A minibinder for a condensin subunit, mutant by mutant

The target is a condensin complex subunit 1 C-terminal domain-containing protein from Ascaridoidea, possibly a single domain of it, with this sequence: MFGELGARVGACDCFREQLLVNIVSILLHLNDEEDQVKQMCARCLVLVGDLLNSDTAASLIGRELKADEKCRNYLQFLREFCMILAFSFPDRINYYALNCNNYFKSTSSRIRANAAYMTGFLLGELTAELRSTVSKELIFAGLMLLLKDHDVEVRLSTARAISCLNNYV

The starting binder is an 84-residue miniprotein: MDLKEQLRKIAKLMEEGAKEIGNSKNIKELLKQLMDAIDKDDGGYLDVLARLIEAFALNSDPDNEPVNNALEELFKAFLLVLDA

A model of the two together, with the target as the first chain:
Amino acid sequence: MFGELGARVGACDCFREQLLVNIVSILLHLNDEEDQVKQMCARCLVLVGDLLNSDTAASLIGRELKADEKCRNYLQFLREFCMILAFSFPDRINYYALNCNNYFKSTSSRIRANAAYMTGFLLGELTAELRSTVSKELIFAGLMLLLKDHDVEVRLSTARAISCLNNYV
Amino acid sequence: MDLKEQLRKIAKLMEEGAKEIGNSKNIKELLKQLMDAIDKDDGGYLDVLARLIEAFALNSDPDNEPVNNALEELFKAFLLVLDA
């Protein structure tokens, strides 16, 4: 129930809740091969920006996601969006990371690679105080599986996501 | 449990895994850098481990058990250094 129908029903509390619960799914599908999926995700992100009450998110979305254009620099957009999520909702980082972990077994190699990157970006924003709030064993076991993925782009994406963990303080 | 001893054991396993993927010049140089960092005890292990993980992941194969074992030990070592 996302996209055009979701925009039309945007005042409904159930719909708003579904958008916020599904932020990870929307972000992971933003660079989908199908233009209809990309456009639907972009429209959902505009609504998410409003619901988060974040001028930084709204500015990023307005700058990078035009109504008729796909996100040309997807990984940079994803990185910046994860920074906003981590700074604005540090108590939700584990929720977002576990949501990404659910996509590590997606049949789409693109979605598996996107999920690995998002995990790295989120965990790379953790402060020392917040490290204990994250289900590290489960998440790291998932990343290990992706390092041995059949798809070379998934393996490379996962290695690069792990490199983001160098930013731990 | 001496972190340097654990890293030396892992470097030995990675030398065996590197033989399975053709011992590229890049991997040999990174292994040398890791051994030098261990011997100097200067704490620069994390970046070298991350580069080794990428190099092994690029050349890994789900059916190549020695490379996959080396990759697993590399990631475990990376996590150990990260938490140290």
């Amino acid at each position: 129930m996302f996209g055009e129908l979701g925009a039309r029903v945007g005042a409904c509390d159930c719909f708003r809740e579904q958008l916020l619960v599904n932020i990870v799914s929307i972000l992971l599908h933003l660079n989908d091969e199908e233009d209809q999926v990309k456009q639907m995700c972009a429209r959902c992100l505009v609504l998410v920006g409003d619901l988060l009450n974040s001028d930084t998110a709204a500015s990023l979305i307005g700058r990078e996601l035009k109504a008729d254009e796909k996100c040309r620099n997807y990984l940079q957009f994803l990185r910046e969006f994860c920074m906003i999520l981590a700074f604005s909702f540090p108590d939700r980082i584990n929720y977002y990371a576990l949501n990404c972990n659910n996509y590590f077994k997606s049949t789409s190699s693109r979605i598996r690679a996107n999920a690995a990157y998002m995990t790295g970006f989120l965990l790379g924003e953790l402060t020392a105080e917040l490290r204990s709030t994250v289900s590290k064993e489960l998440i790291f076991a998932g990343l290990m599986l992706l390092l041995k993925d059949h798809d070379v782009e998934v393996r490379l994406s996962t290695a690069r996501a792990i490199s983001c963990l160098n930013n731990y303080v | 449990m001496d972190l340097k001893e654990q890293l030396r054991k892992i470097a030995k396993l990675m030398e065996e895994g590197a033989k399975e993927i053709g011992n590229s010049k890049n991997i040999k140089e990174l292994l040398k850098q890791l051994m030098d960092a261990i011997d100097k005890d200067d704490g620069g292990y994390l970046d070298v481990l991350a580069r080794l993980i990428e190099a092994f992941a690029l050349n890994s194969d789900p059916d190549n058990e020695p490379v996959n074992n080396a990759l697993e030990e590399l990631f475990k070592a990376f996590l150990l250094v990260l938490d140290a």

The site is a mostly helical stretch of the target running from Phe140 to Val169. It offers hydrophobic side chains such as Phe140, Met144, Leu147, Ile162 and Leu165, along with the basic Lys148, Arg155 and Arg160 and the polar Ser163 and Asn166. The binder meets it with its third and fourth helices and the loop between them. All structures here are computed, and every effect on binding is an estimate that no experiment has tested. Each mutant is built on the best design so far, the incumbent, and compared with it. Changes always refer to binder positions.

The takeaway for M14A is that predicted binding improves. Position 14 lies in the binder's first helix, and neither methionine nor alanine makes steady contact with the target, so the contacts do not explain the gain. Alanine favors helices, and an indirect effect on the binder's fold is one possibility. This mutant becomes the incumbent.

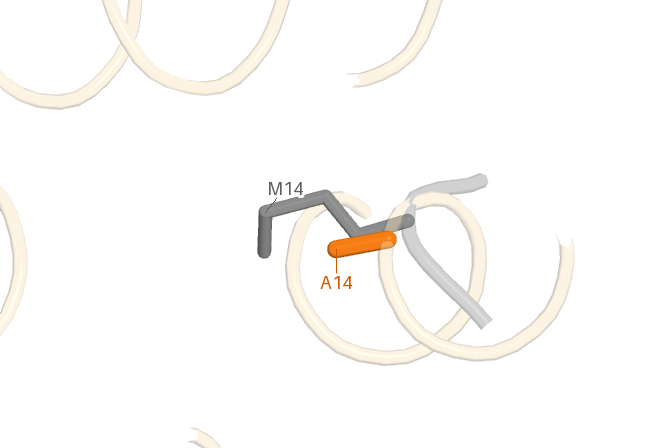
M14A is shown with no target residue near enough to draw; in the close-ups, the old side chain is gray, the new one orange and target residues blue. In every panel, a dashed line is a polar contact in that particular model; the text follows the consensus of the predictions, so the two can differ.

In this model, D47N appears to leave the binder no better or worse at binding the target. The binder's Asp47, in the third helix, only grazes the target's Asn166 in the incumbent, and asparagine does the same. Removing the negative charge seems to matter little at so marginal a contact. The incumbent keeps Asp47.

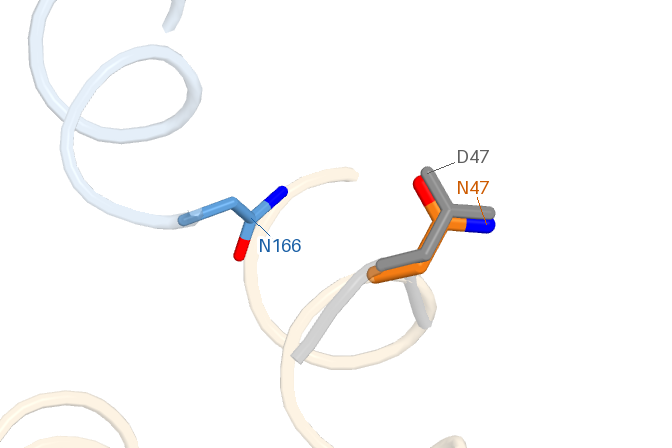
D47N is shown beside the target's Asn166.

Following I53L+L82K, predicted binding to the target is reduced. In the third helix, Ile53 rests against the target's Leu147 and Ala159, whereas leucine only brushes these and Ile162. The neighboring Glu54 also loses its contact with the target's Ala159. Near the end of the fourth helix, Leu82 lies against the target's Leu165 and Tyr168. Lysine still touches Leu165 and hydrogen bonds to the backbone of both, but it brings a positive charge close to the target's Arg131. Looser packing and charge repulsion are both plausible costs, and the pair cannot tell them apart. Neither change is kept.

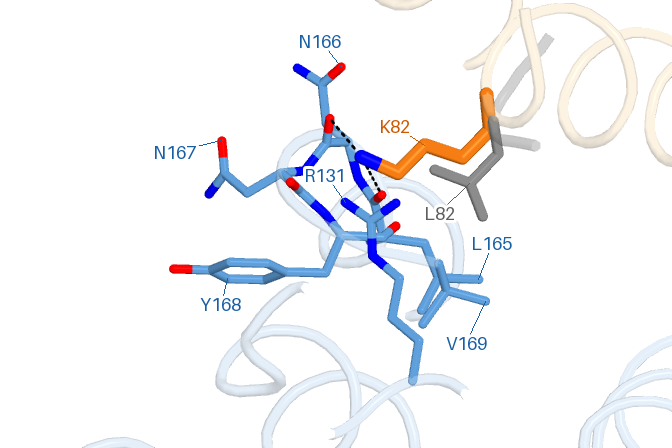
L82K is shown with target residues including Arg131, Leu165 and Tyr168.

Basically, L46A moves predicted binding neither up nor down. Leu46, in the binder's third helix, leans on the target's Asn166, which the shorter alanine scarcely reaches. Elsewhere, the binder's Phe78 gains contact with Asn166, while its Leu82 loses contact with the target's Tyr168. A leucine against a polar amide may have little to contribute, or these shifts may offset each other. Leu46 stays.

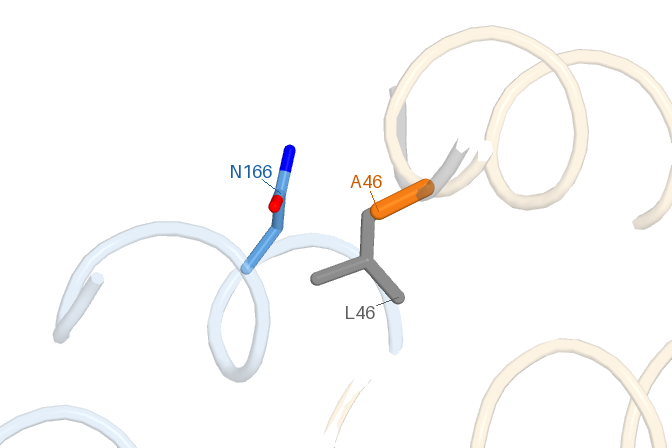
L46A is shown beside the target's Asn166.

E72R+F78W, when placed in the incumbent, shifts predicted binding unfavorably. Both positions are in the fourth helix. Glu72 packs against the target's Met144 and forms a salt bridge with its Lys148; arginine keeps the packing but replaces the bridge with two positive charges close together. Tryptophan at 78 retains phenylalanine's contacts with the target's Ile162 and Leu165 and adds a hydrogen bond to Asn166. The binder's Glu54 gains contact with Leu156, but its Ile53, Leu58 and Phe75 lose touch with Ala159, Leu156 and Leu143, respectively. The charge reversal is the natural suspect, though this mutant alone cannot establish that. The incumbent stands.

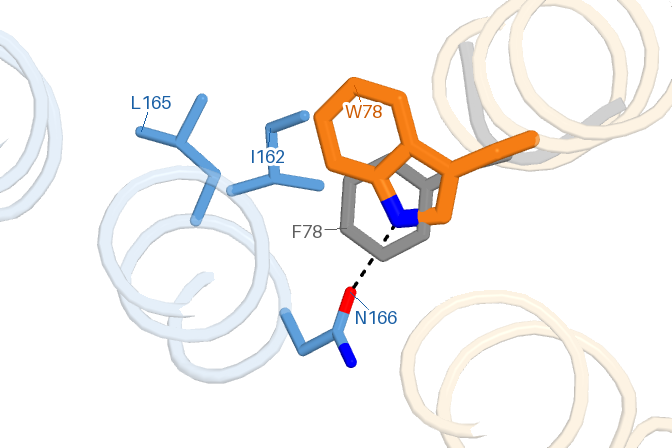
F78W is shown with the target's Ile162, Leu165 and Asn166.

For E72F+L82R, the takeaway is that predicted binding deteriorates sharply. The mutant cannot be placed on the target with confidence, so we can reason only from the old contacts. Phenylalanine at 72 cannot form the salt bridge with the target's Lys148. Arginine at 82 replaces a leucine that lay against the target's Leu165 and Tyr168, and it might meet Arg131 as lysine did. Either change or both could be responsible, and both are dropped.

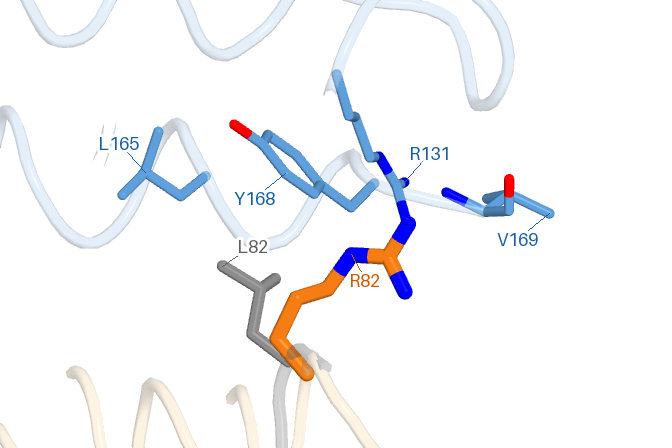
L82R is shown with the mutant laid onto the earlier design's pose, near the target's Arg131, Leu165, Tyr168 and Val169.

In this model, S60G appears to make the binder better at binding the target. Ser60 sits in the loop between the third and fourth helices, where it packs against the target's Arg155 and hydrogen bonds to it, partly through the backbone. Glycine hardly touches that arginine, so the contacts do not account for the improvement. Glycine can adopt backbone angles that are difficult for other residues, which may let the loop turn with less strain. S60G joins M14A in the incumbent.

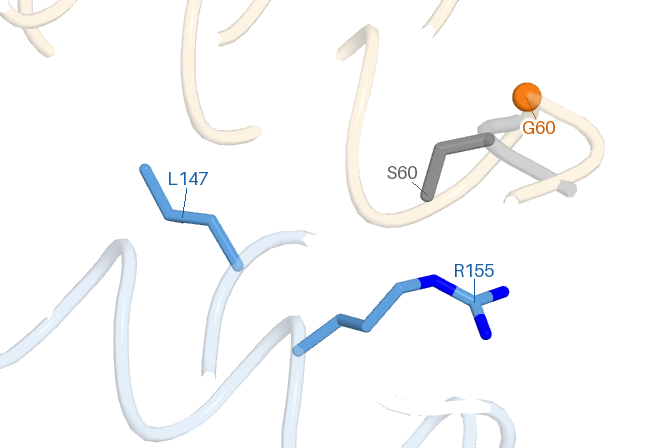
S60G is shown with the target's Leu147 and Arg155.

Following F78W, now made alone, predicted binding is essentially unaltered. Tryptophan again lies against the target's Ile162 and Leu165 and hydrogen bonds to Asn166. The binder's Phe75 loses contact with Leu143 and its Leu82 with Leu165, so the larger ring may cost its neighbors about as much as it adds. This result points toward E72R as the liability in E72R+F78W, although the background now includes Gly60. Phe78 stays.

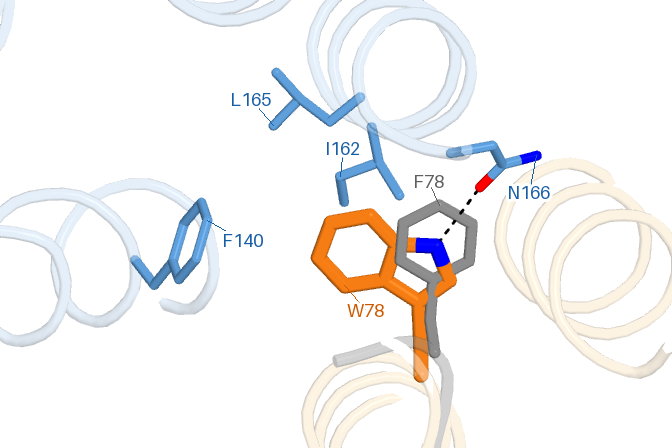
F78W is shown with the target's Phe140, Ile162, Leu165 and Asn166.

In short, L58A pushes predicted binding nowhere. Leu58, toward the end of the third helix, touches the target's Leu156, and alanine still reaches it. The extra bulk of leucine is apparently not needed for this contact. The change is not carried forward.

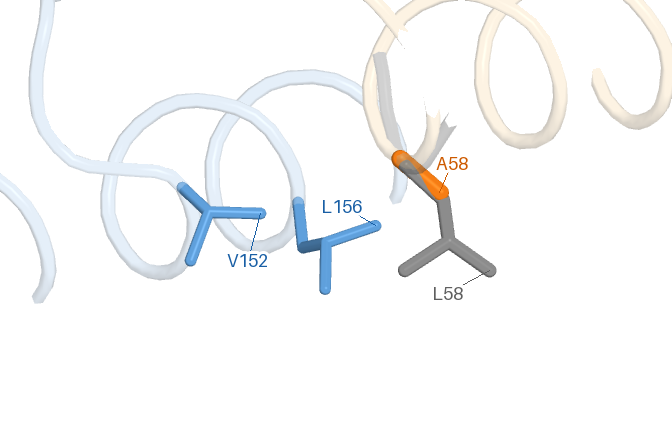
L58A is shown with the target's Val152 and Leu156.

L58I, when placed in the incumbent, leaves predicted binding about where it was. Isoleucine branches closer to the backbone than leucine but meets the same target residue, Leu156. Together with the alanine result, this suggests that the position accepts nonpolar side chains of various sizes and shapes. The incumbent keeps Leu58.

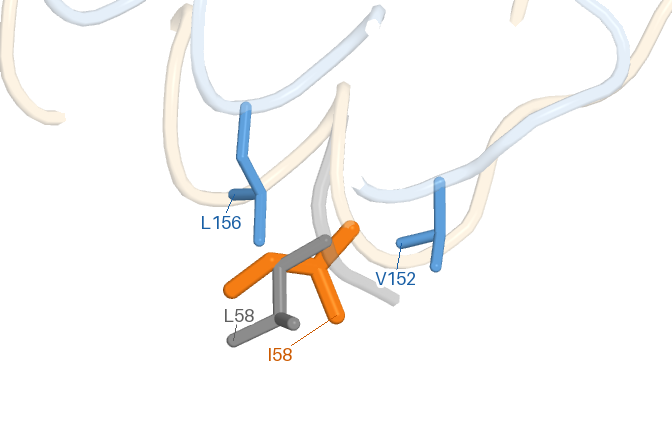
L58I is shown with the target's Val152 and Leu156.

With A50K+F75K, the takeaway is that predicted binding falls steeply. No reliable bound arrangement emerges. In the incumbent, Phe75 reaches from the fourth helix into a hydrophobic patch formed by the target's Phe140, Leu143, Met144, Leu147 and Ile162, where burying a lysine's charge would be costly. Ala50, in the third helix, sits against the target's Ser163 and may leave little room for a long side chain. Losing the phenylalanine seems the likelier cause, but neither change is isolated. Both are discarded.

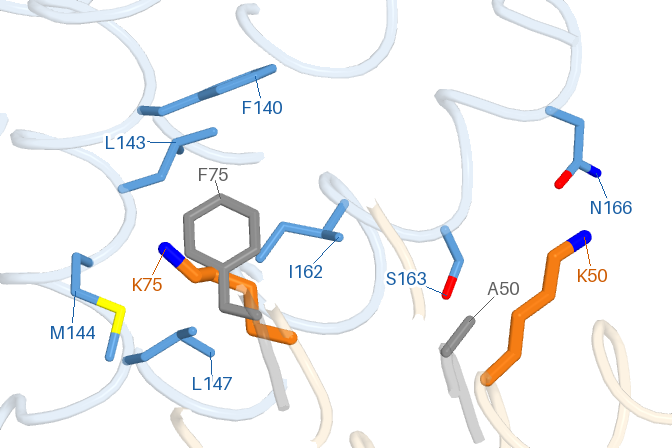
F75K and A50K are shown with target residues including Phe140, Met144, Leu147, Ile162 and Ser163.

In this model, F78H appears to leave binding neither stronger nor weaker. Histidine keeps phenylalanine's contact with the target's Ile162, gives up the one with Leu165 and hydrogen bonds to Asn166. Position 78 borders both hydrophobic and polar target surface, which may be why all three rings fare similarly. Phe78 is retained.

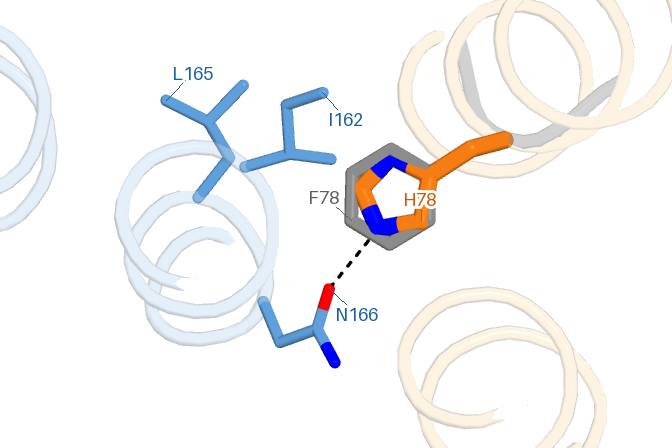
F78H is shown with the target's Ile162, Leu165 and Asn166.

Following A50S+L58V, predicted binding is enhanced. Serine at 50 keeps alanine's contact with the target's Ser163 and adds a hydrogen bond to Asn166, while valine at 58 meets Leu156 as leucine did. The binder's Leu46 also gains contact with the target's Val169, and its Glu54 with Leu156. A small hydroxyl-bearing side chain suits the polar surface opposite position 50, and earlier changes at 58 made little difference, so serine is a tempting explanation. Neither change is tested alone, however, and the credit belongs to the pair. Both enter the incumbent.

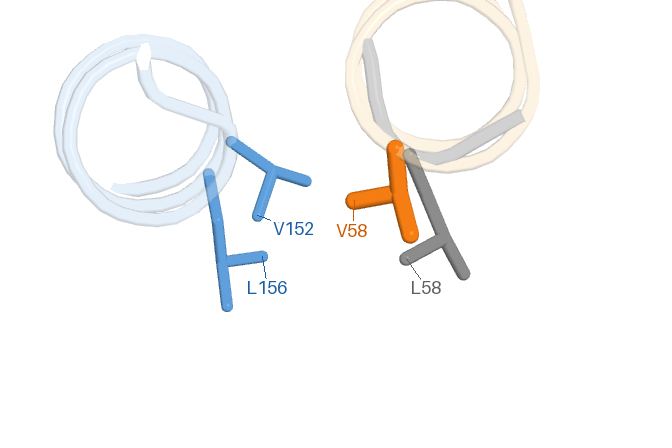
L58V is shown with the target's Val152 and Leu156.

Basically, D47Q+L82I leaves predicted binding level. Glutamine at 47, like aspartate, only skims the target's Asn166. Leu82 in this incumbent touches the target's Phe140, Leu165 and Tyr168, while isoleucine keeps just Tyr168. That thinner packing carries no evident cost in this pair, perhaps because the side chain remains hydrophobic and uncharged. Neither change is adopted.

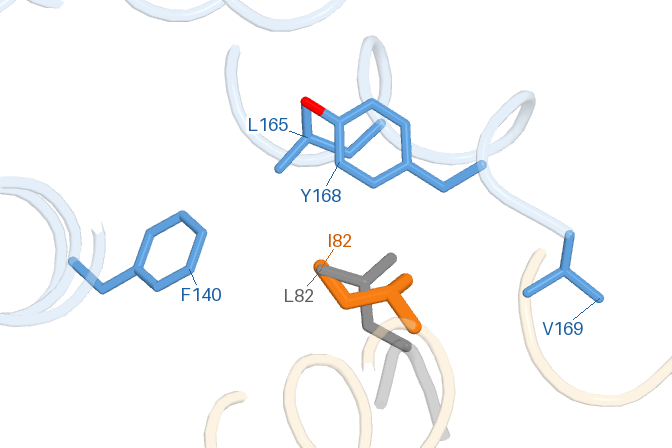
L82I is shown with the target's Phe140, Leu165, Tyr168 and Val169.

F75Y, when placed in the incumbent, makes no clear difference to predicted binding. Tyrosine preserves the ring's contacts with the target's Phe140, Met144, Leu147 and Ile162, loses Leu143 and hydrogen bonds to the backbone of Phe140. The binder's Leu71 also gains contact with Leu147. The patch seems to accept a hydroxyl when the ring remains and the polar group finds a partner. Phe75 stays.

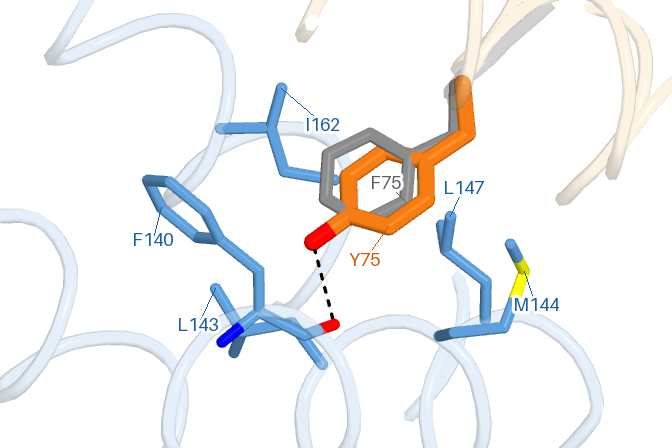
F75Y is shown with the target's Phe140, Leu143, Met144, Leu147 and Ile162.

The best design overall carries M14A+A50S+L58V+S60G. It is predicted to bind far better than the starting binder, with a confidently modeled interface, and its sequence is: MDLKEQLRKIAKLAEEGAKEIGNSKNIKELLKQLMDAIDKDDGGYLDVLSRLIEAFAVNGDPDNEPVNNALEELFKAFLLVLDA

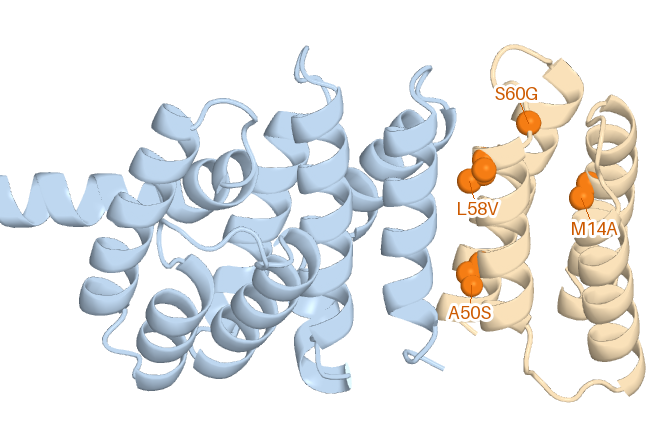
The whole final complex is shown with the target pale blue, the binder pale orange and the side chains that differ from the start as orange spheres.

For this target, the predictions favor a hydrophobic center with well-matched polar edges. Binder position 75 suits phenylalanine or tyrosine, set into the target's patch around Phe140, Met144, Leu147 and Ile162. Isoleucine at 53, a ring at 78 and leucine or isoleucine at 82 extend that packing. At the edges, the models favor glutamate at 72 opposite the target's Lys148, and serine at 50 near its Asn166 together with valine at 58. The binder's Glu54 pairs with Arg160, its Ala57 makes a backbone hydrogen bond with Arg155, and its Leu79 touches Phe140, though none of these positions is varied.

Positions 46, 47 and 58 look tolerant, while glycine at 60 and alanine at 14 help predicted binding for reasons the contacts leave open. The predictions argue against giving up the Glu72 salt bridge and against positive charge at 50, 72, 75 or 82, with the caveat that all these warnings come from paired changes. They also give no reason to chase hydrogen bonds for their own sake, since new ones at 75 and 78 bring no net gain.